A small helical binder faces a mixed chemical problem on the bacterial transcription elongation factor GreA. Nonpolar side chains lie among charged ones, so the binder must cover greasy surface without stranding polar groups away from water.

Target sequence: METTEEIVLTQDGYEGMKKKLEAYRKVLHEDLPKKLKLAKEHGAELRENKEYLDIQRDQEFYEQEVRRLEELLEKAKIIDEKHISTKAVGIGSRVTLKDLKSNKTEEYELVSPAESDPEENKISNGSPVGRALMGQKKGAEIKVETPAGALRYKIVDIEKA

Starting minibinder, 63 residues: GRLSLEELERIYGALFEAGMLPAEEAALGPHPIMQEERRRRRERFVRKMVRRHRREERRRAAQ

Backbone model:
Amino acid sequence: METTEEIVLTQDGYEGMKKKLEAYRKVLHEDLPKKLKLAKEHGAELRENKEYLDIQRDQEFYEQEVRRLEELLEKAKIIDEKHISTKAVGIGSRVTLKDLKSNKTEEYELVSPAESDPEENKISNGSPVGRALMGQKKGAEIKVETPAGALRYKIVDIEKA
Amino acid sequence: GRLSLEELERIYGALFEAGMLPAEEAALGPHPIMQEERRRRRERFVRKMVRRHRREERRRAAQ
């Protein structure tokens, strides 16, 4: 495969994104219409009502997100776990990073942007940190500039997630 | 050595912003709809990571 930019998900990631899509569809098709009905009852004065305009903005946002998720799920390929490399960081890698300022080590999973999850320490490969990690090997050091300062990590280990 | 609570919160907050957000959200900034959810997720992540950091420090000190 000579090209890049393929959308690759784990099976768990695919299922998680389906759940997110369904949750967003519920907001778009159930929650926001209910809010719109209430807003019209409160501010009969109009389309220039801030509450009404905020709801319309929300509708546009969720419509865009639903389309994005639908397209991503349609085009995504689910990785074959047997072929996840431990030589270089990629989607499906579990990386052990040492923070070079604090010397603390911690494990993270590298995932596609839609799968990012702070609760599970899932780093998006589209994020600044994720981009710096992609393709790197054990022992590599990365530096990521952020508004809050530089983040510096050393890749201590790479495993299959 | 030992980092203050404020420094740890800064480090893990930076990791959240630079590693846990989708690229399009990071590039365009947070959508208003997601501001409260993002704030709550950030707070939980940072709290989790600071607790883990301090626990590991205590373990190393006990060894």
């Amino acid at each position: 495969m000579e090209t890049t930019e393929e959308i690759v998900l784990t099976q768990d990631g695919y299922e998680g994104m389906k759940k997110k899509l369904e949750a967003y569809r519920k907001v778009l098709h159930e929650d926001l219409p209910k809010k719109l009905k209430l807003a019209k009852e409160h501010g009969a004065e109009l389309r220039e009502n801030k509450e009404y305009l905020d709801i319309q903005r929300d509708q546009e946002f969720y419509e865009q997100e639903v389309r994005r998720l639908e397209e991503l799920l349609e085009k995504a390929k689910i990785i074959d776990e047997k072929h996840i490399s431990t030589k270089a960081v990629g989607i499906g890698s579990r990386v052990t990073l040492k923070d070079l300022k604090s010397n603390k080590t911690e494990e993270y999973e590298l995932v596609s942007p839609a799968e990012s999850d702070p609760e599970e320490n899932k780093i998006s490969n589209g994020s600044p940190v994720g981009r710096a990690l992609m393709g790197q090997k054990k022992g590599a050091e990365i530096k990521v500039e952020t508004p809050a300062g530089a983040l510096r990590y050393k890749i201590v280990d790479i495993e299959k997630a | 050595g030992r980092l203050s609570l404020e420094e740890l919160e800064r480090i893990y907050g930076a990791l959240f912003e630079a590693g846990m957000l989708p690229a399009e959200e990071a590039a365009l900034g947070p959508h208003p709809i997601m501001q409260e959810e993002r704030r709550r997720r950030r707070e939980r992540f940072v709290r989790k990571m600071v607790r883990r950091h301090r626990r590991e420090e205590r373990r190393r000190a006990a060894q």

Every structure and every verdict on binding here is computed, not measured. The binder's first helix lies near target Tyr108 and Val129, its connecting loop reaches Phe61, and its second helix passes Pro118 and Glu106. Substitutions always refer to the binder, and each candidate is compared with the template, the best design so far.

The first candidate combines Arg10→Tyr, Phe16→Leu, Ala18→Tyr and Arg44→Ile. Its predicted binding is judged far worse. In the template, Phe16 rests on target Pro118, Ala18 makes backbone hydrogen bonds to Ser127 and Val129, and Arg44 pairs with Glu119. Tyrosine may crowd the close approach at position 18, but no reliable complex emerges to test that idea.

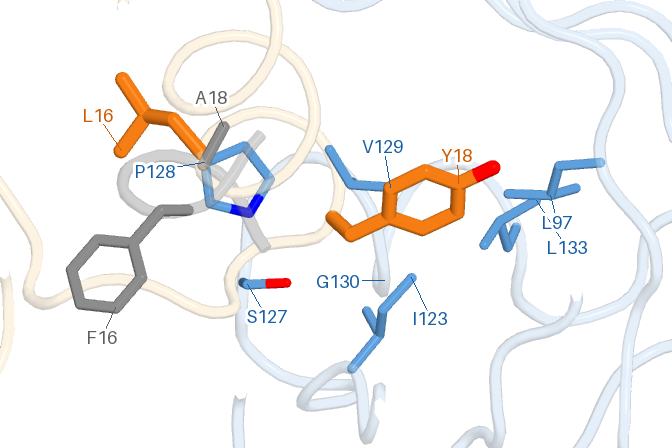
Ala18→Tyr and Phe16→Leu laid onto the template's pose near target Ser127, Pro128 and Val129, with old side chains gray, new ones orange and target residues blue. Throughout, dashed lines are the polar contacts of just the one model drawn; the text goes by what most predictions agree on, which may be fewer bonds.

Following Ile11→Gly in the first helix, predicted binding is enhanced. Isoleucine only grazes target Asp99, Lys101 and Leu151, and glycine keeps a faint touch on Leu151. Binder Glu24 gains a salt bridge to target Lys20, though it also nears the like charge of Glu65. Removing bulk may let the binder settle differently. This candidate becomes the template.

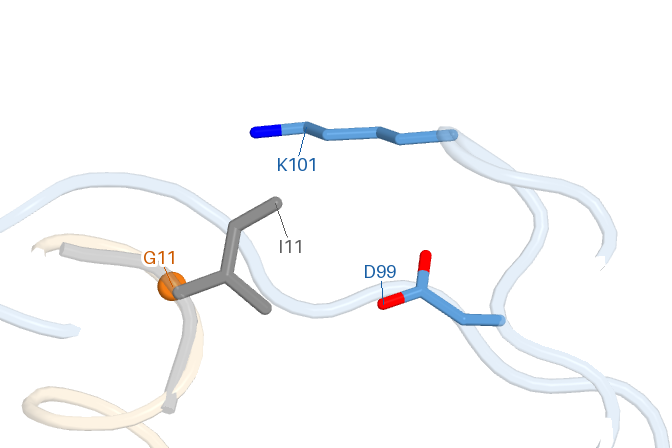
Ile11→Gly beside target Asp99 and Lys101.

With Arg10→Phe, Glu24→Leu, Met34→Phe and Lys48→Arg, the binder is expected to associate far less readily. No dependable pose is found. Leucine cannot reproduce Glu24's salt bridges to target Lys20 and Arg68 or its hydrogen bond to Tyr24, although the other substitutions could also be responsible.

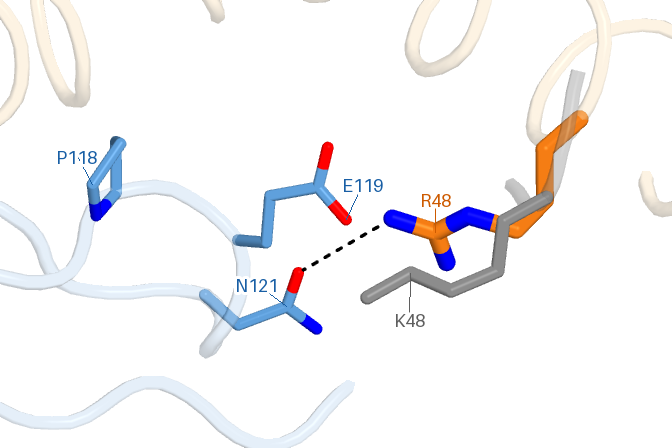
Lys48→Arg near target Pro118, Glu119 and Asn121.

Arg10→Phe alone is judged far worse in the prediction. Both side chains lie against target Ala148. Binder Met34 gains contact with target Tyr62, while the bridge from Glu24 to target Lys20 disappears. These modest changes do not readily explain so large a drop.

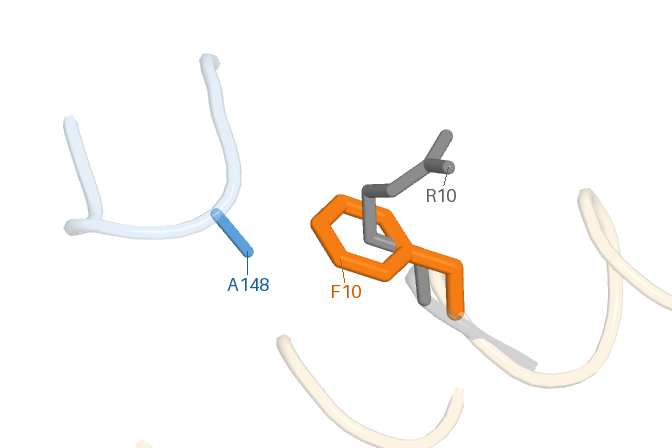
Arg10→Phe beside target Ala148.

Following Leu21→Ile in the connecting loop, modelled binding is sharply reduced. A glancing contact with target Ser116 becomes a backbone hydrogen bond, but binder Arg10 leaves target Ala148 and Leu15 leaves Val129. In this template, branching near the backbone may disturb how the first helix sits.

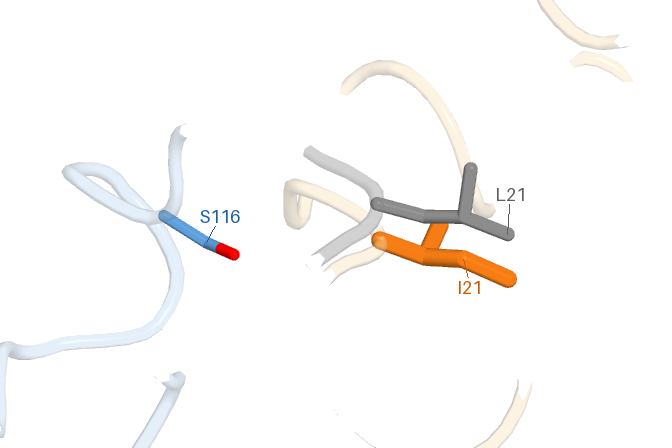
Leu21→Ile beside target Ser116.

The candidate carrying Arg2→Glu, Arg10→His, Gly19→Phe and Leu21→Ile is predicted to associate far less readily. In the template, Arg2 has no lasting partner, Arg10 touches target Ala148, and Gly19 bonds backbone to backbone with Ser124. The variant has no trustworthy pose, and since Ile21 alone is already costly here, we learn little about the others.

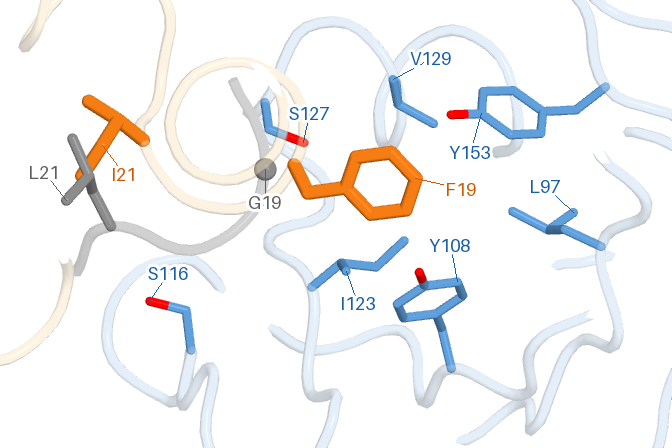
Gly19→Phe and Leu21→Ile near target Tyr108, Ser116, Ile123 and Val129.

Arg44→Asn, in the second helix, is judged about equivalent in predicted binding. The salt bridge to target Glu119 goes, and asparagine finds no replacement. An ion pair may yield little net benefit when water solvates both partners well. The template keeps arginine.

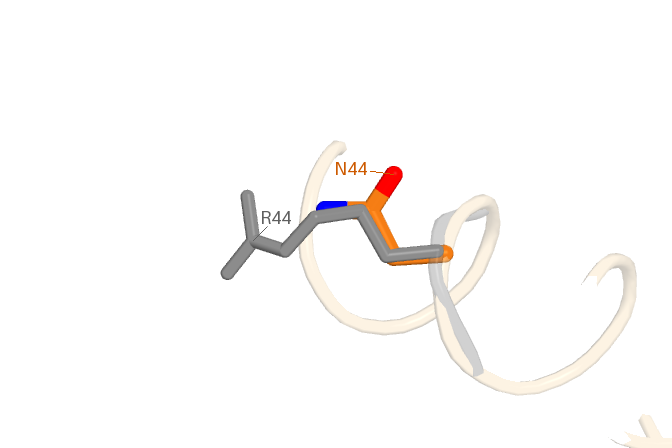
Arg44→Asn, with the old binder laid onto the new pose and no target residue close enough to draw.

Following Met49→Tyr, computed binding is greatly reduced. Methionine lies against target Glu106 on a strand, whereas the tyrosine variant cannot be placed with confidence. A flexible chain plausibly fits where a broad, rigid ring does not.

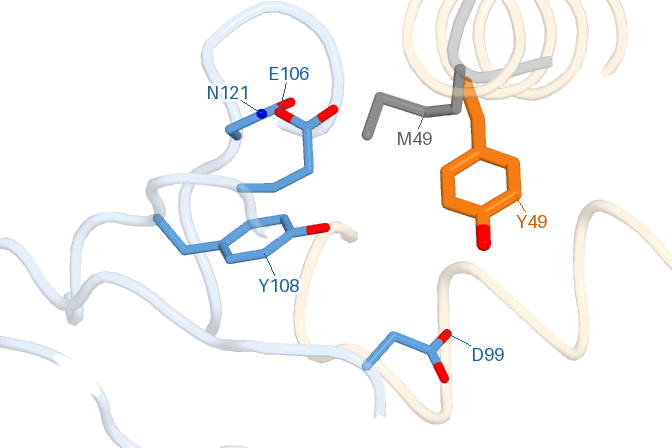
Met49→Tyr laid onto the template's pose near target Glu106, Tyr108 and Asn121.

With Gly1→Lys, Leu3→Ser, Phe45→Arg and His53→Asn, the binder is expected to associate far less readily. Gly1 and Leu3 make little or no contact, but Phe45 covers target Pro118 and His53 leans on Lys104. Putting a charge against proline's nonpolar ring is one suspect, though no credible complex is available to check.

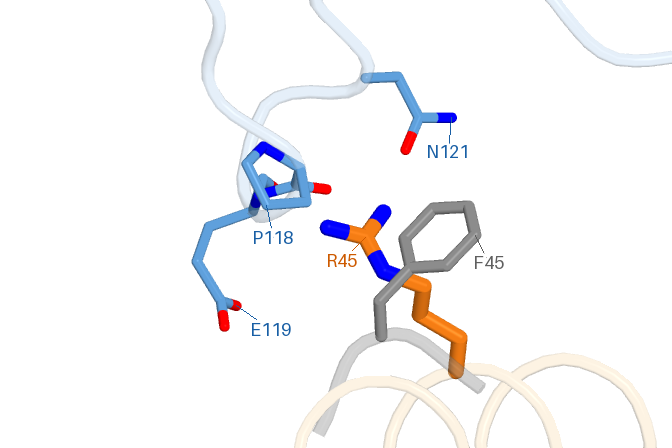
Phe45→Arg laid onto the template's pose near target Pro118, Glu119 and Asn121.

Gly19→Leu, at the end of the first helix, is judged better in predicted binding. The backbone hydrogen bond to target Ser124 survives, and the new side chain nestles among Tyr108, Pro118, Ile123 and Val129. Filling this hydrophobic pocket probably drives the gain.

The pose also shifts. Binder Leu21 now meets target Pro113 and Gly126, and Leu28 meets Glu65, while Arg10, Ala14 and Leu15 loosen from target Ala148, Leu151 and Tyr108, respectively. Leu19 joins the template.

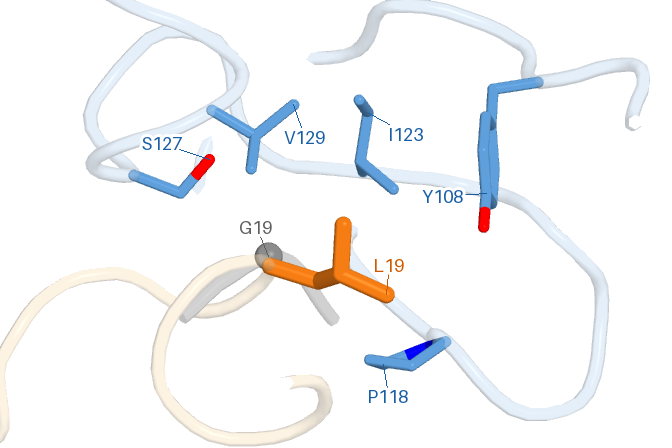
Gly19→Leu among target Tyr108, Pro118, Ile123 and Val129.

Following Leu19→Arg, Met34→Asn, Arg52→Leu and Glu56→Arg, predicted binding is severely reduced, with no convincing pose. The set puts charge at the hydrophobic pocket, makes a partner of target Phe61 polar, and removes salt bridges to Glu106 and Lys104. Any of these could contribute.

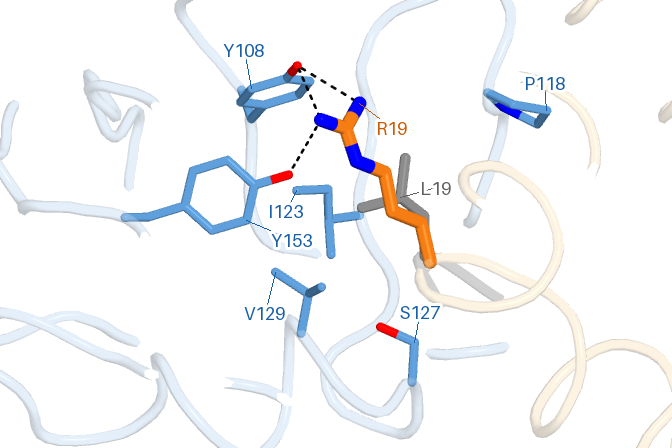
Leu19→Arg near target Tyr108, Pro118, Ile123 and Val129.

The candidate with Leu15→Tyr, Ala18→Asn, Arg44→Tyr and Phe45→Asn is predicted to associate far less readily. It again enlarges Ala18, whose backbone bonds to target Ser127 and Val129, and strips the Phe45 ring from Pro118. Lacking a reliable structure, we cannot separate these effects.

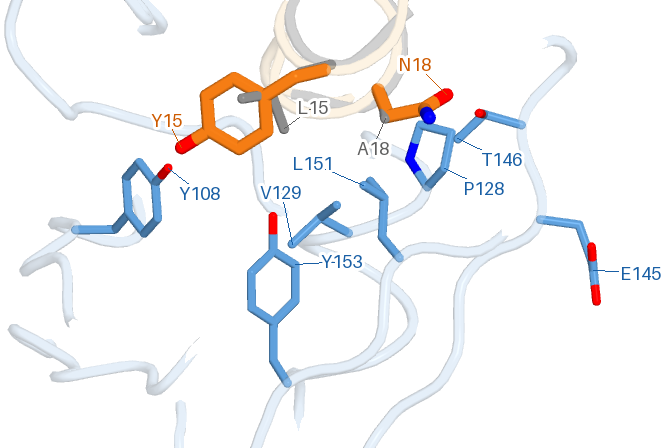
Ala18→Asn and Leu15→Tyr laid onto the template's pose near target Pro128, Val129, Leu151 and Tyr153.

Lys48→Glu, in the second helix, is judged worse in the prediction. Lysine donates a hydrogen bond to the backbone of target Glu119. Glutamate cannot, and may be repelled by that acidic loop. The bonds from binder Leu19 to target Ser124 and from Glu56 to Lys104 also vanish.

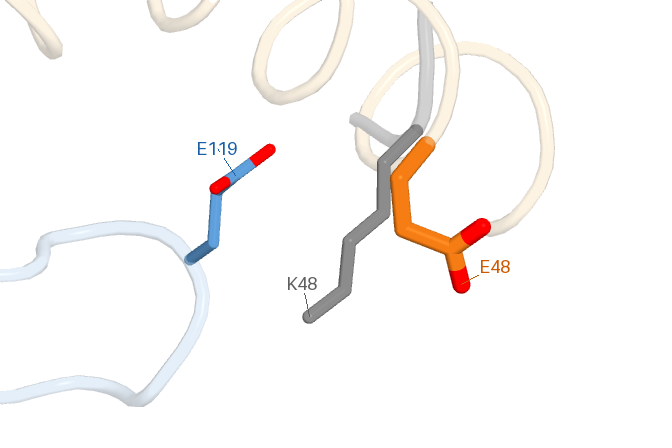
Lys48→Glu beside target Glu119.

Following Pro30→Asn, predicted binding is essentially unaltered. Neither residue holds a steady contact from this loop position. Binder Glu25 gains a salt bridge to target Arg131 without evident benefit, and the template stands.

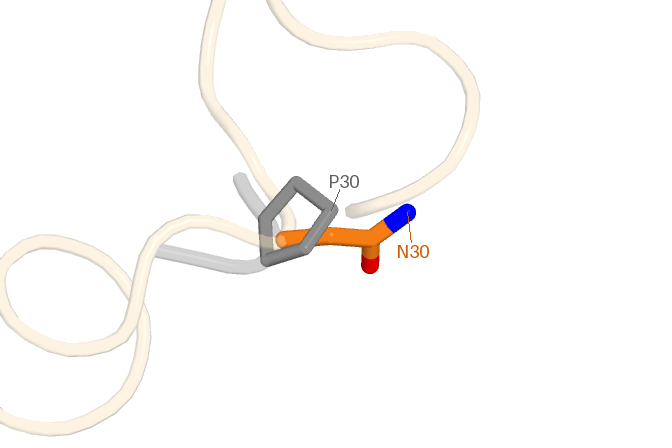
Pro30→Asn, with no target residue close enough to draw.

With Arg10→Phe, Leu21→Ile, Ala27→Pro and Pro30→Asn, the binder is expected to associate more readily. Phe10 covers target Pro147 and Ala148, where arginine only brushes Ala148. Ile21 retains Pro113 and Gly126, Pro27 presses more closely on Arg68, and Asn30 stays free. The bridge from Glu25 to target Arg131 appears, while Leu19 loses its bond to Ser124.

All four enter the template, and none can take sole credit. Notice that Phe10 and Ile21 each fare badly alone in the earlier template. The shifted pose or their companion substitutions may accommodate them now.

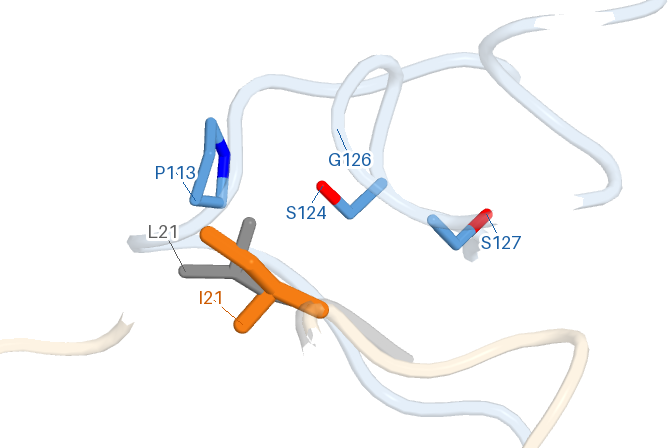
Leu21→Ile near target Pro113, Gly126 and Ser127.

Glu56→His is judged about equivalent in predicted binding. A salt bridge to target Lys104 gives way to simple packing on the same lysine, suggesting that this charge pair is dispensable. The template retains glutamate.

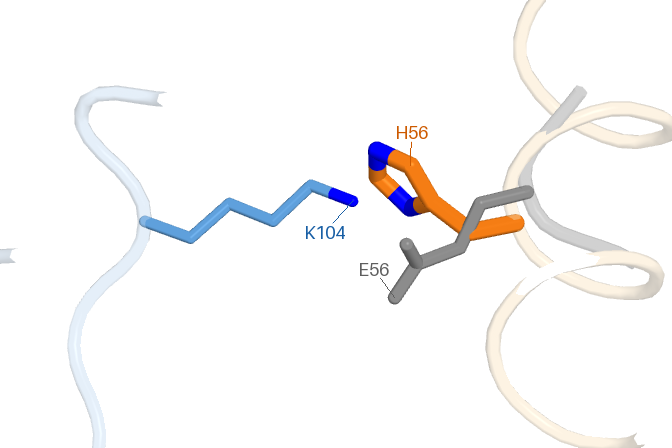
Glu56→His beside target Lys104.

Following Phe10→Val, Leu15→Asn, Met34→Ile and His53→Asn, modelled binding is greatly reduced. Val10 no longer reaches target Pro147 and Ala148, and Asn15 scarcely meets Leu151. Ile34 keeps the contact with Phe61, and Asn53 just grazes Lys104. Lost nonpolar coverage along the first helix is the likeliest explanation.

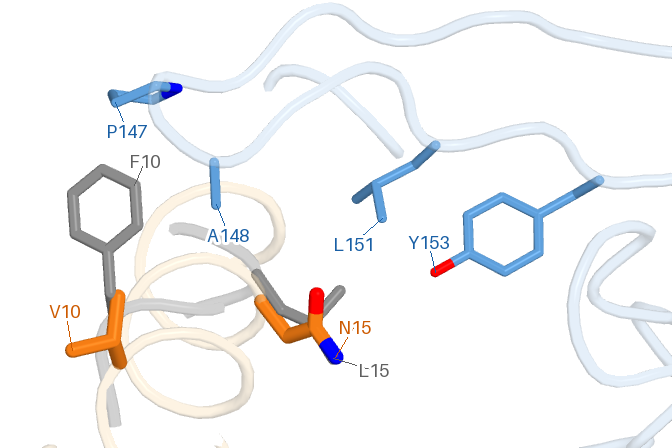
Phe10→Val and Leu15→Asn near target Pro147, Ala148, Leu151 and Tyr153.

The candidate with Ala14→Val, Leu19→Phe, Ile21→Arg and Glu25→Ser is predicted to associate less readily. Val14 settles on target Thr146 and Ala148, and Phe19 keeps leucine's pocket partners and restores the Ser124 bond. Arg21 pairs with target Glu5 but leaves Gly126, Ser25 loses Arg131, and Phe10 slips off Pro147. The losses apparently outweigh the gains, although the pocket itself seems able to hold a ring.

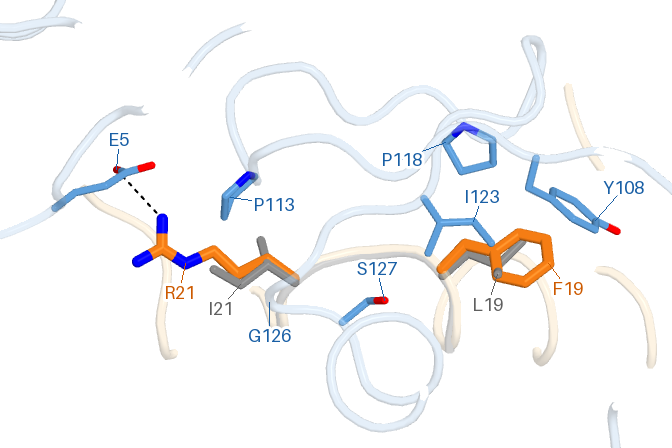
Leu19→Phe and Ile21→Arg near target Glu5, Tyr108, Pro113, Pro118 and Ile123.

Leu28→Met, in the connecting loop, is judged about equivalent in predicted binding. Methionine keeps target Phe61 and Gln64 while giving up Glu65, so either nonpolar chain seems adequate. Leucine stays.

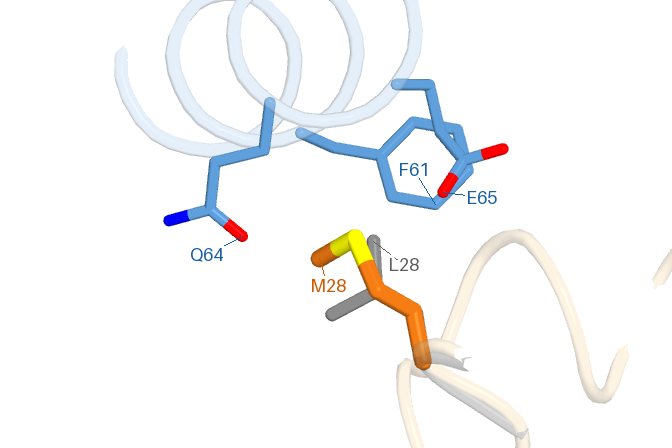
Leu28→Met beside target Phe61, Gln64 and Glu65.

The best design therefore carries Arg10→Phe, Ile11→Gly, Gly19→Leu, Leu21→Ile, Ala27→Pro and Pro30→Asn. Its interface is confidently modelled, and its predicted binding is far better than that of the starting design.

Final sequence: GRLSLEELEFGYGALFEALMIPAEEAPLGNHPIMQEERRRRRERFVRKMVRRHRREERRRAAQ

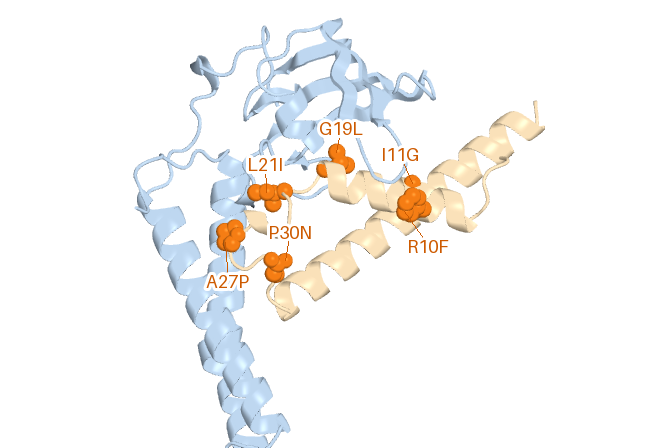
The whole final complex, with the target pale blue, the binder pale orange and side chains that differ from the start shown as orange spheres.

For this target, the predictions favor a hydrophobic side chain at binder position 19, with leucine filling the pocket formed by target Tyr108, Pro118, Ile123 and Val129. Around it, binder Phe16, Met20 and Phe45 cover target Pro118, and the small Ala18 bonds through its backbone to Val129. In this pose, nonpolar binder residues 10, 15 and 21 suit target Pro147, Leu151 and Pro113, respectively, while glycine is preferred to isoleucine at 11. Binder Leu28, His31, Ile33 and Met34 gather around a second patch at target Phe61.

Among the polar contacts, the predictions favor lysine at binder position 48, donating to the backbone of target Glu119, whereas the salt bridges from positions 44 and 56 can each be spared. They disfavor an acid at 48 and tyrosine at 49. Less certainly, because these changes come only in groups, they argue against enlarging Ala18 or putting polar side chains at binder positions 15, 19 and 45.